Designing a minibinder for a Gcp-like domain-containing protein from Alphaproteobacteria

Target sequence: MEKKIIIMKEDIKNFILLNIIGDDDYIAIKNNSKLISKKIQKKDNKNDQLVIDLFKFINENNFELNRDISILVNIGPGSFSSIRISLSVARGISIVKGSRVFGYKKQDLEVFTPKNVDRLIKKKLFENKLIKPVYLS

Starting binder sequence: QKSSKEVRKALRRAAKAILRNMRLVLKLLGKSQDKKGKKKIDKTLKKLDKKYQKIADKGENPEDWEDEEDELEEDLEEDKE

A model of the two together, with the target as the first chain:
């Protein structure tokens, strides 16, 4: 009968990160030891441009989507639409590829830098799929 | 302060944008799926369409929106296994 209570937070080595809250927006991937990121420009603000940019970014970097990767989503505070769109993108990938989705708060990442992303992961400042977005209204 | 009509309109736009983005992800990933996987994607798209239309029609209260999203996530979790 023994399935141990699994430590809720995993060691995350390969991931997509969606830092899309309406300002200073970035997408990133980590495969092996290197974090690669791309700033998302406000002037490219067609509603479906995030998906197009993300999938191009993933393909250009040969990042494989599967159940062994995680998707980390900034849940705010920030733009109601932006956060829910990024969550919907993450959930769509999870449904098809089995990837796990986690949320993190803006204040736990602070400024988007490779060092701060590494700290977020090492300190496990993210939550599993009972994530509720925090928004400004 | 925004009027309730303006808030409702903004929430409907958000719901449509969410659905559009999810649909695009599922279509892009679906190209590599076999027949069974494509049927699962189609089923998921129908559920999302119904749910986000319901959210858009409920209007103005973020808490009502969150309740509907929680129900959707539970429903989608059941379908993943």
């Amino acid at each position: 009968m023994e399935k141990k209570i699994i430590i809720m937070k995993e060691d995350i080595k390969n991931f997509i990160l969606l830092n899309i809250i309406g300002d200073d927006d970035y997408i990133a991937i980590k495969n092996n030891s290197k974090l690669i990121s791309k700033k998302i420009q406000k002037k490219d603000n067609k509603n479906d441009q995030l998906v197009i940019d993300l999938f191009k970014f993933i393909n250009e970097n040969n990042f494989e989507l599967n159940r062994d990767i995680s998707i980390l989503v900034n849940i705010g505070p920030g733009s109601f639409s932006s956060i829910r769109i990024s969550l919907s993108v993450a959930r769509g990938i999870s449904i098809v590829k089995g990837s796990r989705v986690f949320g993190y708060k803006k204040q736990d990442l602070e400024v988007f830098t490779p060092k701060n992303v590494d700290r977020l992961i090492k300190k496990k400042l993210f939550e599993n799929k009972l994530i509720k977005p925090v928004y400004l209204s | 302060q925004k009027s309730s009509k303006e808030v409702r309109k903004a929430l409907r736009r958000a719901a449509k944008a969410i659905l559009r983005n999810m649909r695009l992800v599922l279509k892009l990933l679906g190209k590599s799926q076999d027949k069974k996987g494509k049927k699962k994607i189609d089923k998921t798209l129908k559920k999302l369409d119904k749910k986000y239309q319901k959210i858009a029609d409920k209007g103005e209260n973020p808490e009502d929106w969150e309740d509907e999203e929680d129900e959707l996530e539970e429903d989608l979790e059941e379908d993943k296994e």

All structures here are computer models, and every binding outcome is a prediction drawn from them rather than a measurement.

1. Is K16E likely to harm binding? No, it is predicted to be neutral. Position 16, in the binder's first helix, makes no lasting contact with the target as either lysine or glutamate, which probably explains why the charge reversal matters so little. The starting design remains the template, meaning the best design so far, on which each trial builds.

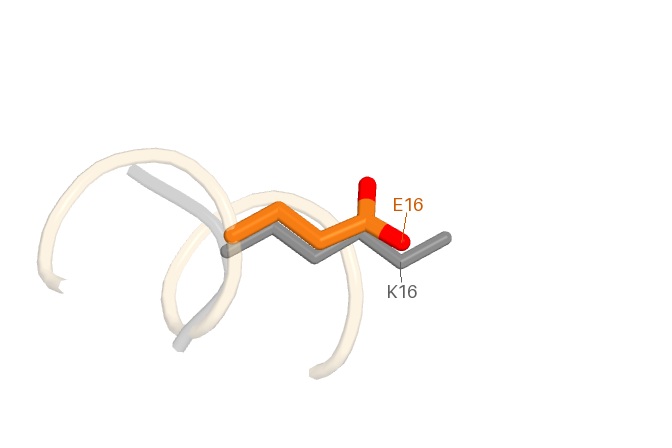
K16E, with no target residue near enough to draw; close-ups show old side chains in gray, new ones in orange and target residues in blue. Here and below, any dashes link polar atoms that lie close in one sampled model; the discussion ignores those that don't recur across predictions.

2. Would L28A/L29I/E66Q/E73L strengthen the binder's modelled grip? No, it weakens it. In the template's first helix, Leu28 and Leu29 lie against the target's Phe55, with Leu29 also reaching Ile93, Val96 and Lys97. In its third helix, Glu66 and Glu73 form salt bridges with the target's Arg84 and Arg91. The variant cannot be placed reliably on the target, so the loss could stem from altered packing, missing charges or both.

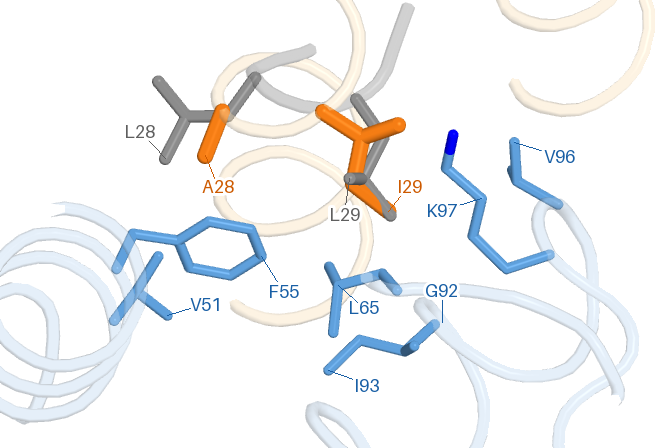
L29I and L28A near the target's Phe55, Ile93, Val96 and Lys97.

3. Does K16E/R20D/Q33L improve predicted binding? No, it is neither better nor worse. In the first helix, Arg20 only grazes the target's Asn47 and Asp48, whereas Asp20 hydrogen-bonds to Asn47, and position 16 stays out of contact. However, Leu33 in the binder's loop meets the target's Val96 less closely than Gln33 does, and the binder's Ile41 loses Val96 too. Gains and losses may cancel, and the template stands.

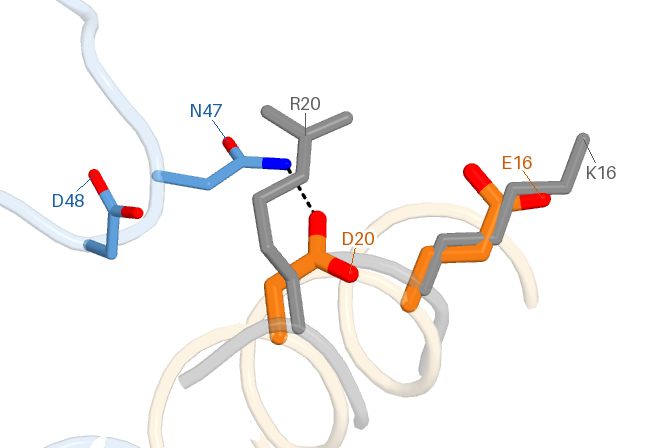
R20D and K16E, with the target's Asn47 and Asp48.

4. How would you characterise the impact of I41Y/E66K/E69Y on the bound state? It is predicted to be destabilised, and no dependable bound arrangement emerges. The template's Ile41, in the second helix, touches the target's Val96, while its Glu66 and Glu69 both pair with the target's Arg84. Replacing those acids with a lysine and a tyrosine plausibly turns attraction into repulsion, though the bulkier Tyr41 could share the blame.

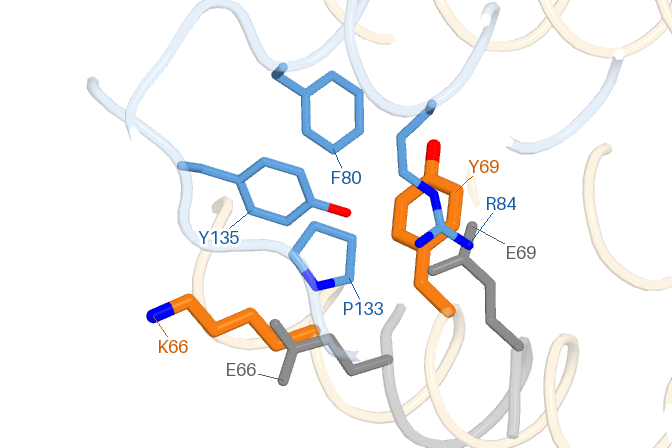
E66K and E69Y near the target's Phe80, Arg84 and Tyr135.

5. Could A10L give the binder a tighter hold in the model? No, the hold stays similar. Neither alanine nor leucine at this early first-helix position settles against the target, and the binder's Ile18 loses touch with the target's Ile85. Extra hydrophobic surface seems to offer little when it has nothing to cover.

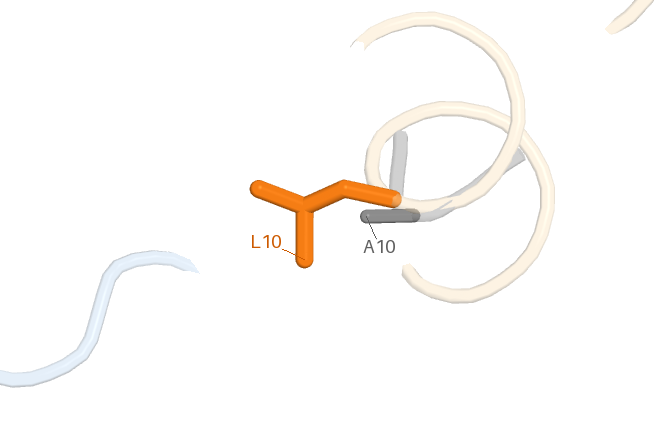
A10L, with no target residue within drawing range.

6. If your budget covers only variants predicted to bind better, does I18T/L29Q/E73R qualify? It doesn't; computed binding falls sharply. The template's Ile18 rests on the target's Arg84 and Ile85, and its Leu29 on the patch around Phe55 and Val96. Both become polar, while position 73 takes the same charge as its former partner, the target's Arg91. Any of these could hurt, and the modelled complex is too uncertain to say which does.

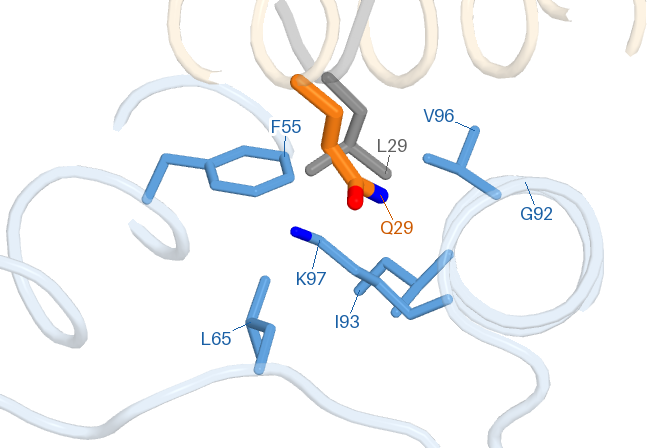
L29Q amid the target's Phe55, Ile93, Val96 and Lys97.

7. Is A17Q/D70E/E73I likely to be harmful to binding? No, it is likely neutral. In the first helix, Gln17 keeps alanine's contact with the target's Ile85 but not with Asn47. In the third, Glu70 drops Asp70's salt bridge to the target's Lys132, and Ile73 leans on the target's Arg91 instead of pairing with its charge. Neither bridge appears essential here, but the template is unchanged.

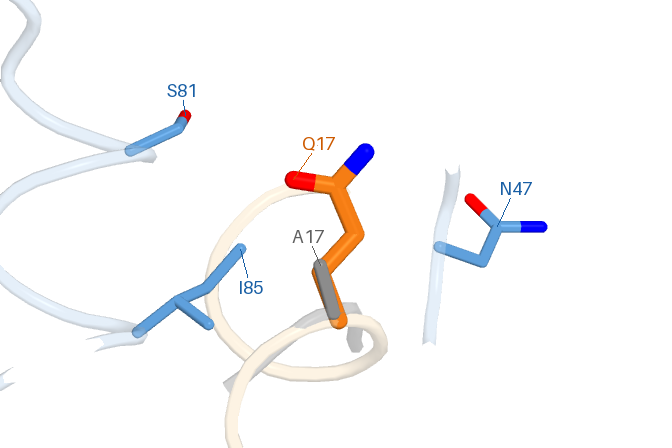
A17Q beside the target's Asn47, Ser81 and Ile85.

8. Would L11F strengthen the predicted grip? No, binding stays roughly where it was. Leucine and phenylalanine at this first-helix position both meet the target's Phe80, so the ring finds no new partner, and the binder's Ile18 slips off the target's Ile85. Either hydrophobic side chain seems to serve, and the template keeps leucine.

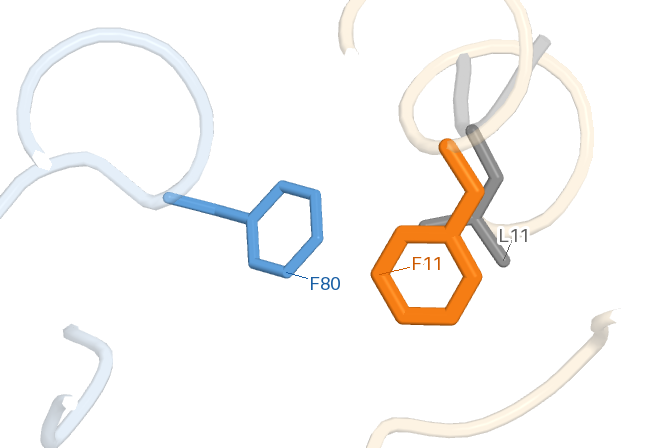
L11F next to the target's Phe80.

9. Does E77P represent an improvement in computed binding? No, a regression. Neither residue at position 77 holds a contact with the target, but proline lacks the backbone hydrogen that a helix needs and may distort the end of the third helix. In keeping with that, the binder's nearby Lys80 loses its hydrogen bond to the target's Ser94, although the binder's Trp65 gains a backbone hydrogen bond with the target's Arg84.

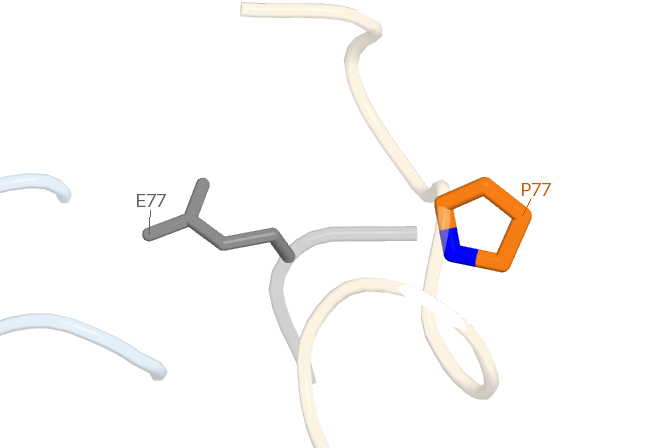
E77P, with the old binder overlaid on the new pose and no target residue close enough to show.

10. What does A14H/M22S/D70Q/E77D do to the bound state? It leaves the predicted stability about the same. In the first helix, His14 adds the target's Ser81 to alanine's contact with Phe80, while the short Ser22 hardly reaches the target's Ser88, on which Met22 rests. Gln70 gives up the bridge to the target's Lys132, and Asp77 stays clear of the interface. These effects may offset one another, and none of the substitutions is kept.

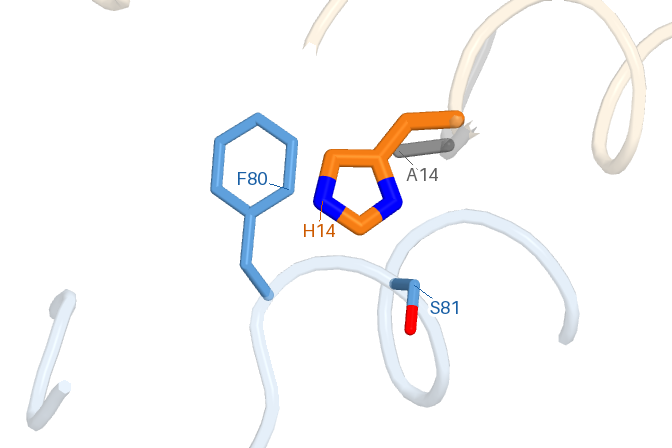
A14H with the target's Phe80 and Ser81.

11. Could V25I/G59A/E69Q give the binder a tighter hold? Yes, a much tighter one is predicted, and this becomes the template. In the first helix, Ile25 keeps valine's contacts with the target's Val51, Val89, Gly92 and Ile93, though not Phe55, and its extra carbon may fill that hydrophobic site better. Gln69 still lies against the target's Arg84, without the salt bridge. Ala59 makes no contact but could stiffen its loop. The binder's Ile18 and Leu29 also gain the target's Ser88 and Leu65, respectively, while a few other contacts lapse. No one substitution can be given the credit.

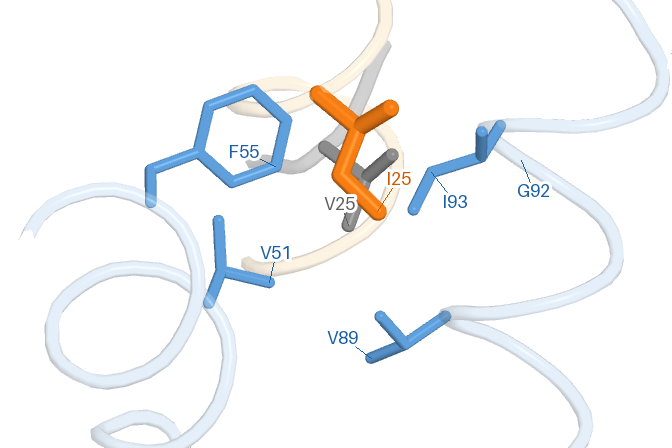
V25I among the target's Val51, Phe55, Val89, Gly92 and Ile93.

12. Would P62D/E66A/Q69D earn a place in a budget reserved for predicted gains? It wouldn't; modelled binding drops steeply. In the template's third helix, Pro62 touches the target's Phe80 and Tyr135, and Glu66 bridges to Arg84, hydrogen-bonds to Tyr135 and touches Lys132. Asp62 and Ala66 lose all of this. Asp69 picks up both the Arg84 bridge and the Tyr135 bond, but supplying them from another position apparently does not compensate.

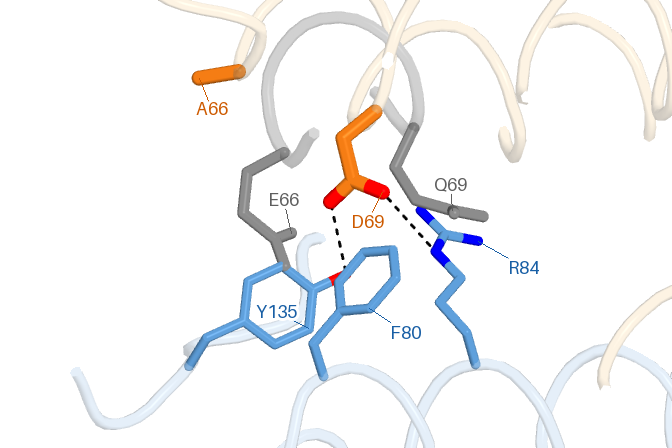
Q69D and E66A near the target's Phe80, Arg84 and Tyr135, with the old binder overlaid on the new pose.

13. Is A14I likely to harm binding? No, it is predicted to be beneficial, and it joins the template. Ala14 by now only brushes the target's Ser81, whereas isoleucine settles against both Phe80 and Ser81. Further along the first helix, Met22 and Leu26 gain the target's Arg91 and Val96, respectively. A larger nonpolar side chain probably closes a gap beside the Phe80 ring.

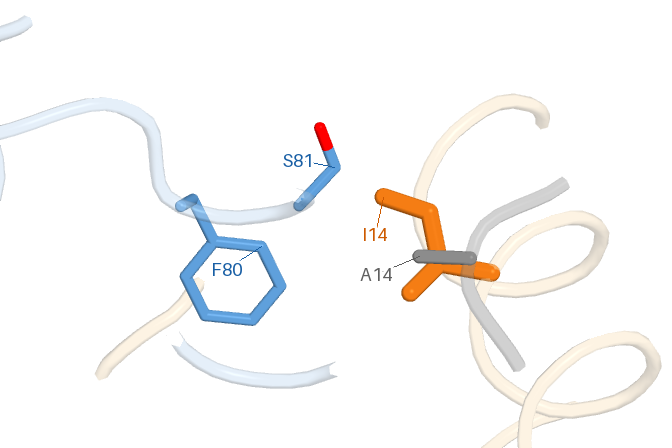
A14I against the target's Phe80 and Ser81.

14. Would E66A alone strengthen the modelled grip? No, it weakens it greatly. Glu66 forms a salt bridge with the target's Arg84 and a hydrogen bond with Tyr135. Alanine can make neither, though it touches Phe80 and Arg84 and forms a backbone hydrogen bond with the latter. Even new hydrogen bonds from the binder's Gln69 to Arg84 do not rescue it. This single substitution points to the glutamate as an anchor, and could explain much of the loss in trial 12.

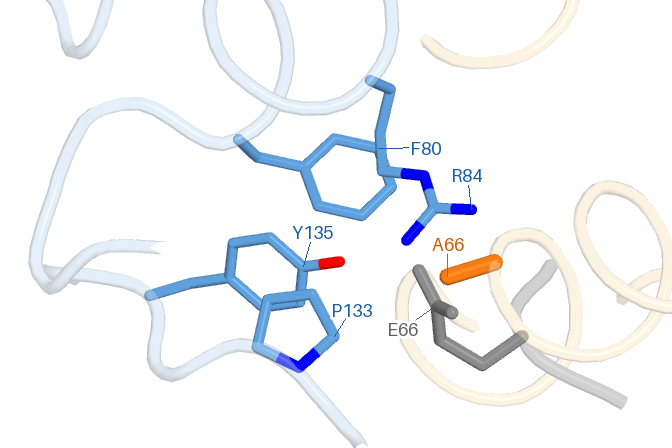
E66A facing the target's Phe80, Arg84, Pro133 and Tyr135.

15. Does R20N/Q33R/E66D/E77W improve predicted binding? No, it is a large regression. Asn20 loses the salt bridge that the template's Arg20 now makes with the target's Asp48. Arg33 adds a hydrogen bond to the backbone of the target's Val96, Trp77 finds no partner, and Asp66 keeps glutamate's links to the target's Arg84 and Tyr135. The shorter acid may hold them less comfortably, but the contacts do not account for so large a fall.

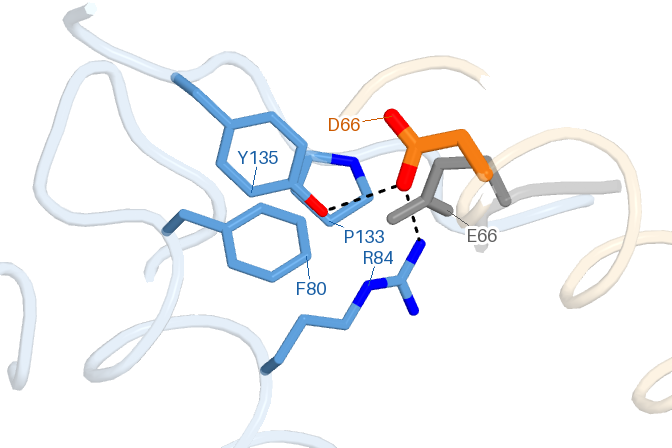
E66D near the target's Phe80, Arg84 and Tyr135.

16. How would you describe the effect of L11F/R20D/L45F/P62K on the bound state? It is predicted to be stabilised, and the template takes all four. In the second helix, Leu45 has no lasting contact, whereas Phe45 reaches the target's Gly92, Ile95 and Val96. Asp20 trades the bridge to the target's Asp48 for a hydrogen bond to Asn47. Lys62 keeps proline's contact with the target's Phe80, which Phe11 only skims. The new packing of Phe45 is an appealing explanation, since L11F and R20D featured in neutral trials, but it is not tested alone.

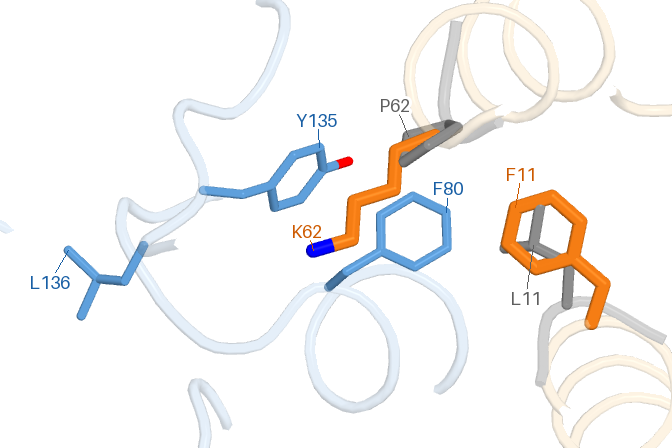
P62K and L11F around the target's Phe80, Tyr135 and Leu136.

17. Could N21M give the binder a tighter hold? No, a far looser one is predicted. In the first helix, Asn21 hydrogen-bonds to the backbone of the target's Asn47 and Val51. Methionine touches those residues, along with Asp48, Ile85 and Val89, but makes neither bond, and the binder's Ala17, Leu24 and Phe45 each lose a contact. Hydrophobic bulk seems a poor substitute where the target's backbone offers polar partners.

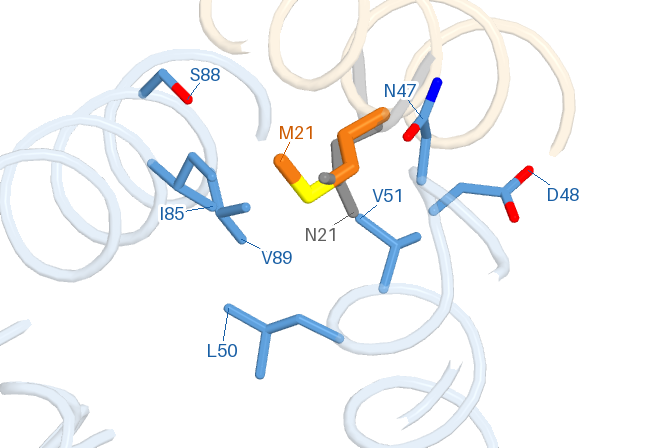
N21M surrounded by the target's Asn47, Asp48, Val51, Ile85 and Val89.

The best design is the template from trial 16. It carries L11F/A14I/R20D/V25I/L45F/G59A/P62K/E69Q and is predicted to bind far better than the starting design, with a confidently modelled interface.

Final binder sequence: QKSSKEVRKAFRRIAKAILDNMRLILKLLGKSQDKKGKKKIDKTFKKLDKKYQKIADKAENKEDWEDEQDELEEDLEEDKE

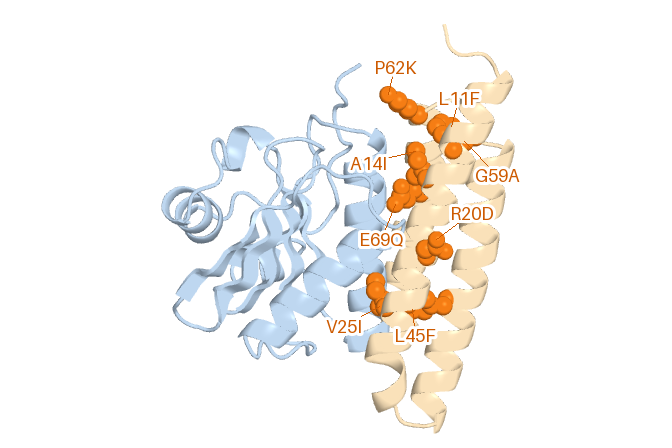
The final complex, with the target in pale blue, the binder in pale orange and the side chains that differ from the start as orange spheres.

The predictions favor a binder that covers the target's hydrophobic helical surface with nonpolar side chains. The binder's Ile14 sits at the target's Phe80, Ile18 at Ile85, Ile25 between Val51 and Ile93, Leu28 and Leu29 at Phe55, and Phe45 at Ile95 and Val96. Of these, only Ile14 is supported by a substitution made alone.

They also favor two specific polar residues in the binder: Asn21, which bonds to the target's backbone, and Glu66, beside the target's Arg84. In the final model Glu66 packs against that arginine while the binder's Asp70 supplies the salt bridge, so the exact pairing is uncertain. Binder positions 69, 70 and 73 tolerate uncharged residues, at least in the combinations tried.

The predictions argue against replacing Asn21 with a hydrophobic residue, trimming Glu66 or putting proline late in the third helix. Less firmly, they discourage making the hydrophobic contacts polar or facing the target's arginines with positive charges at binder positions 66 and 73. The substitutions at binder positions 10 and 16, which do not reach the target, bring no predicted gain.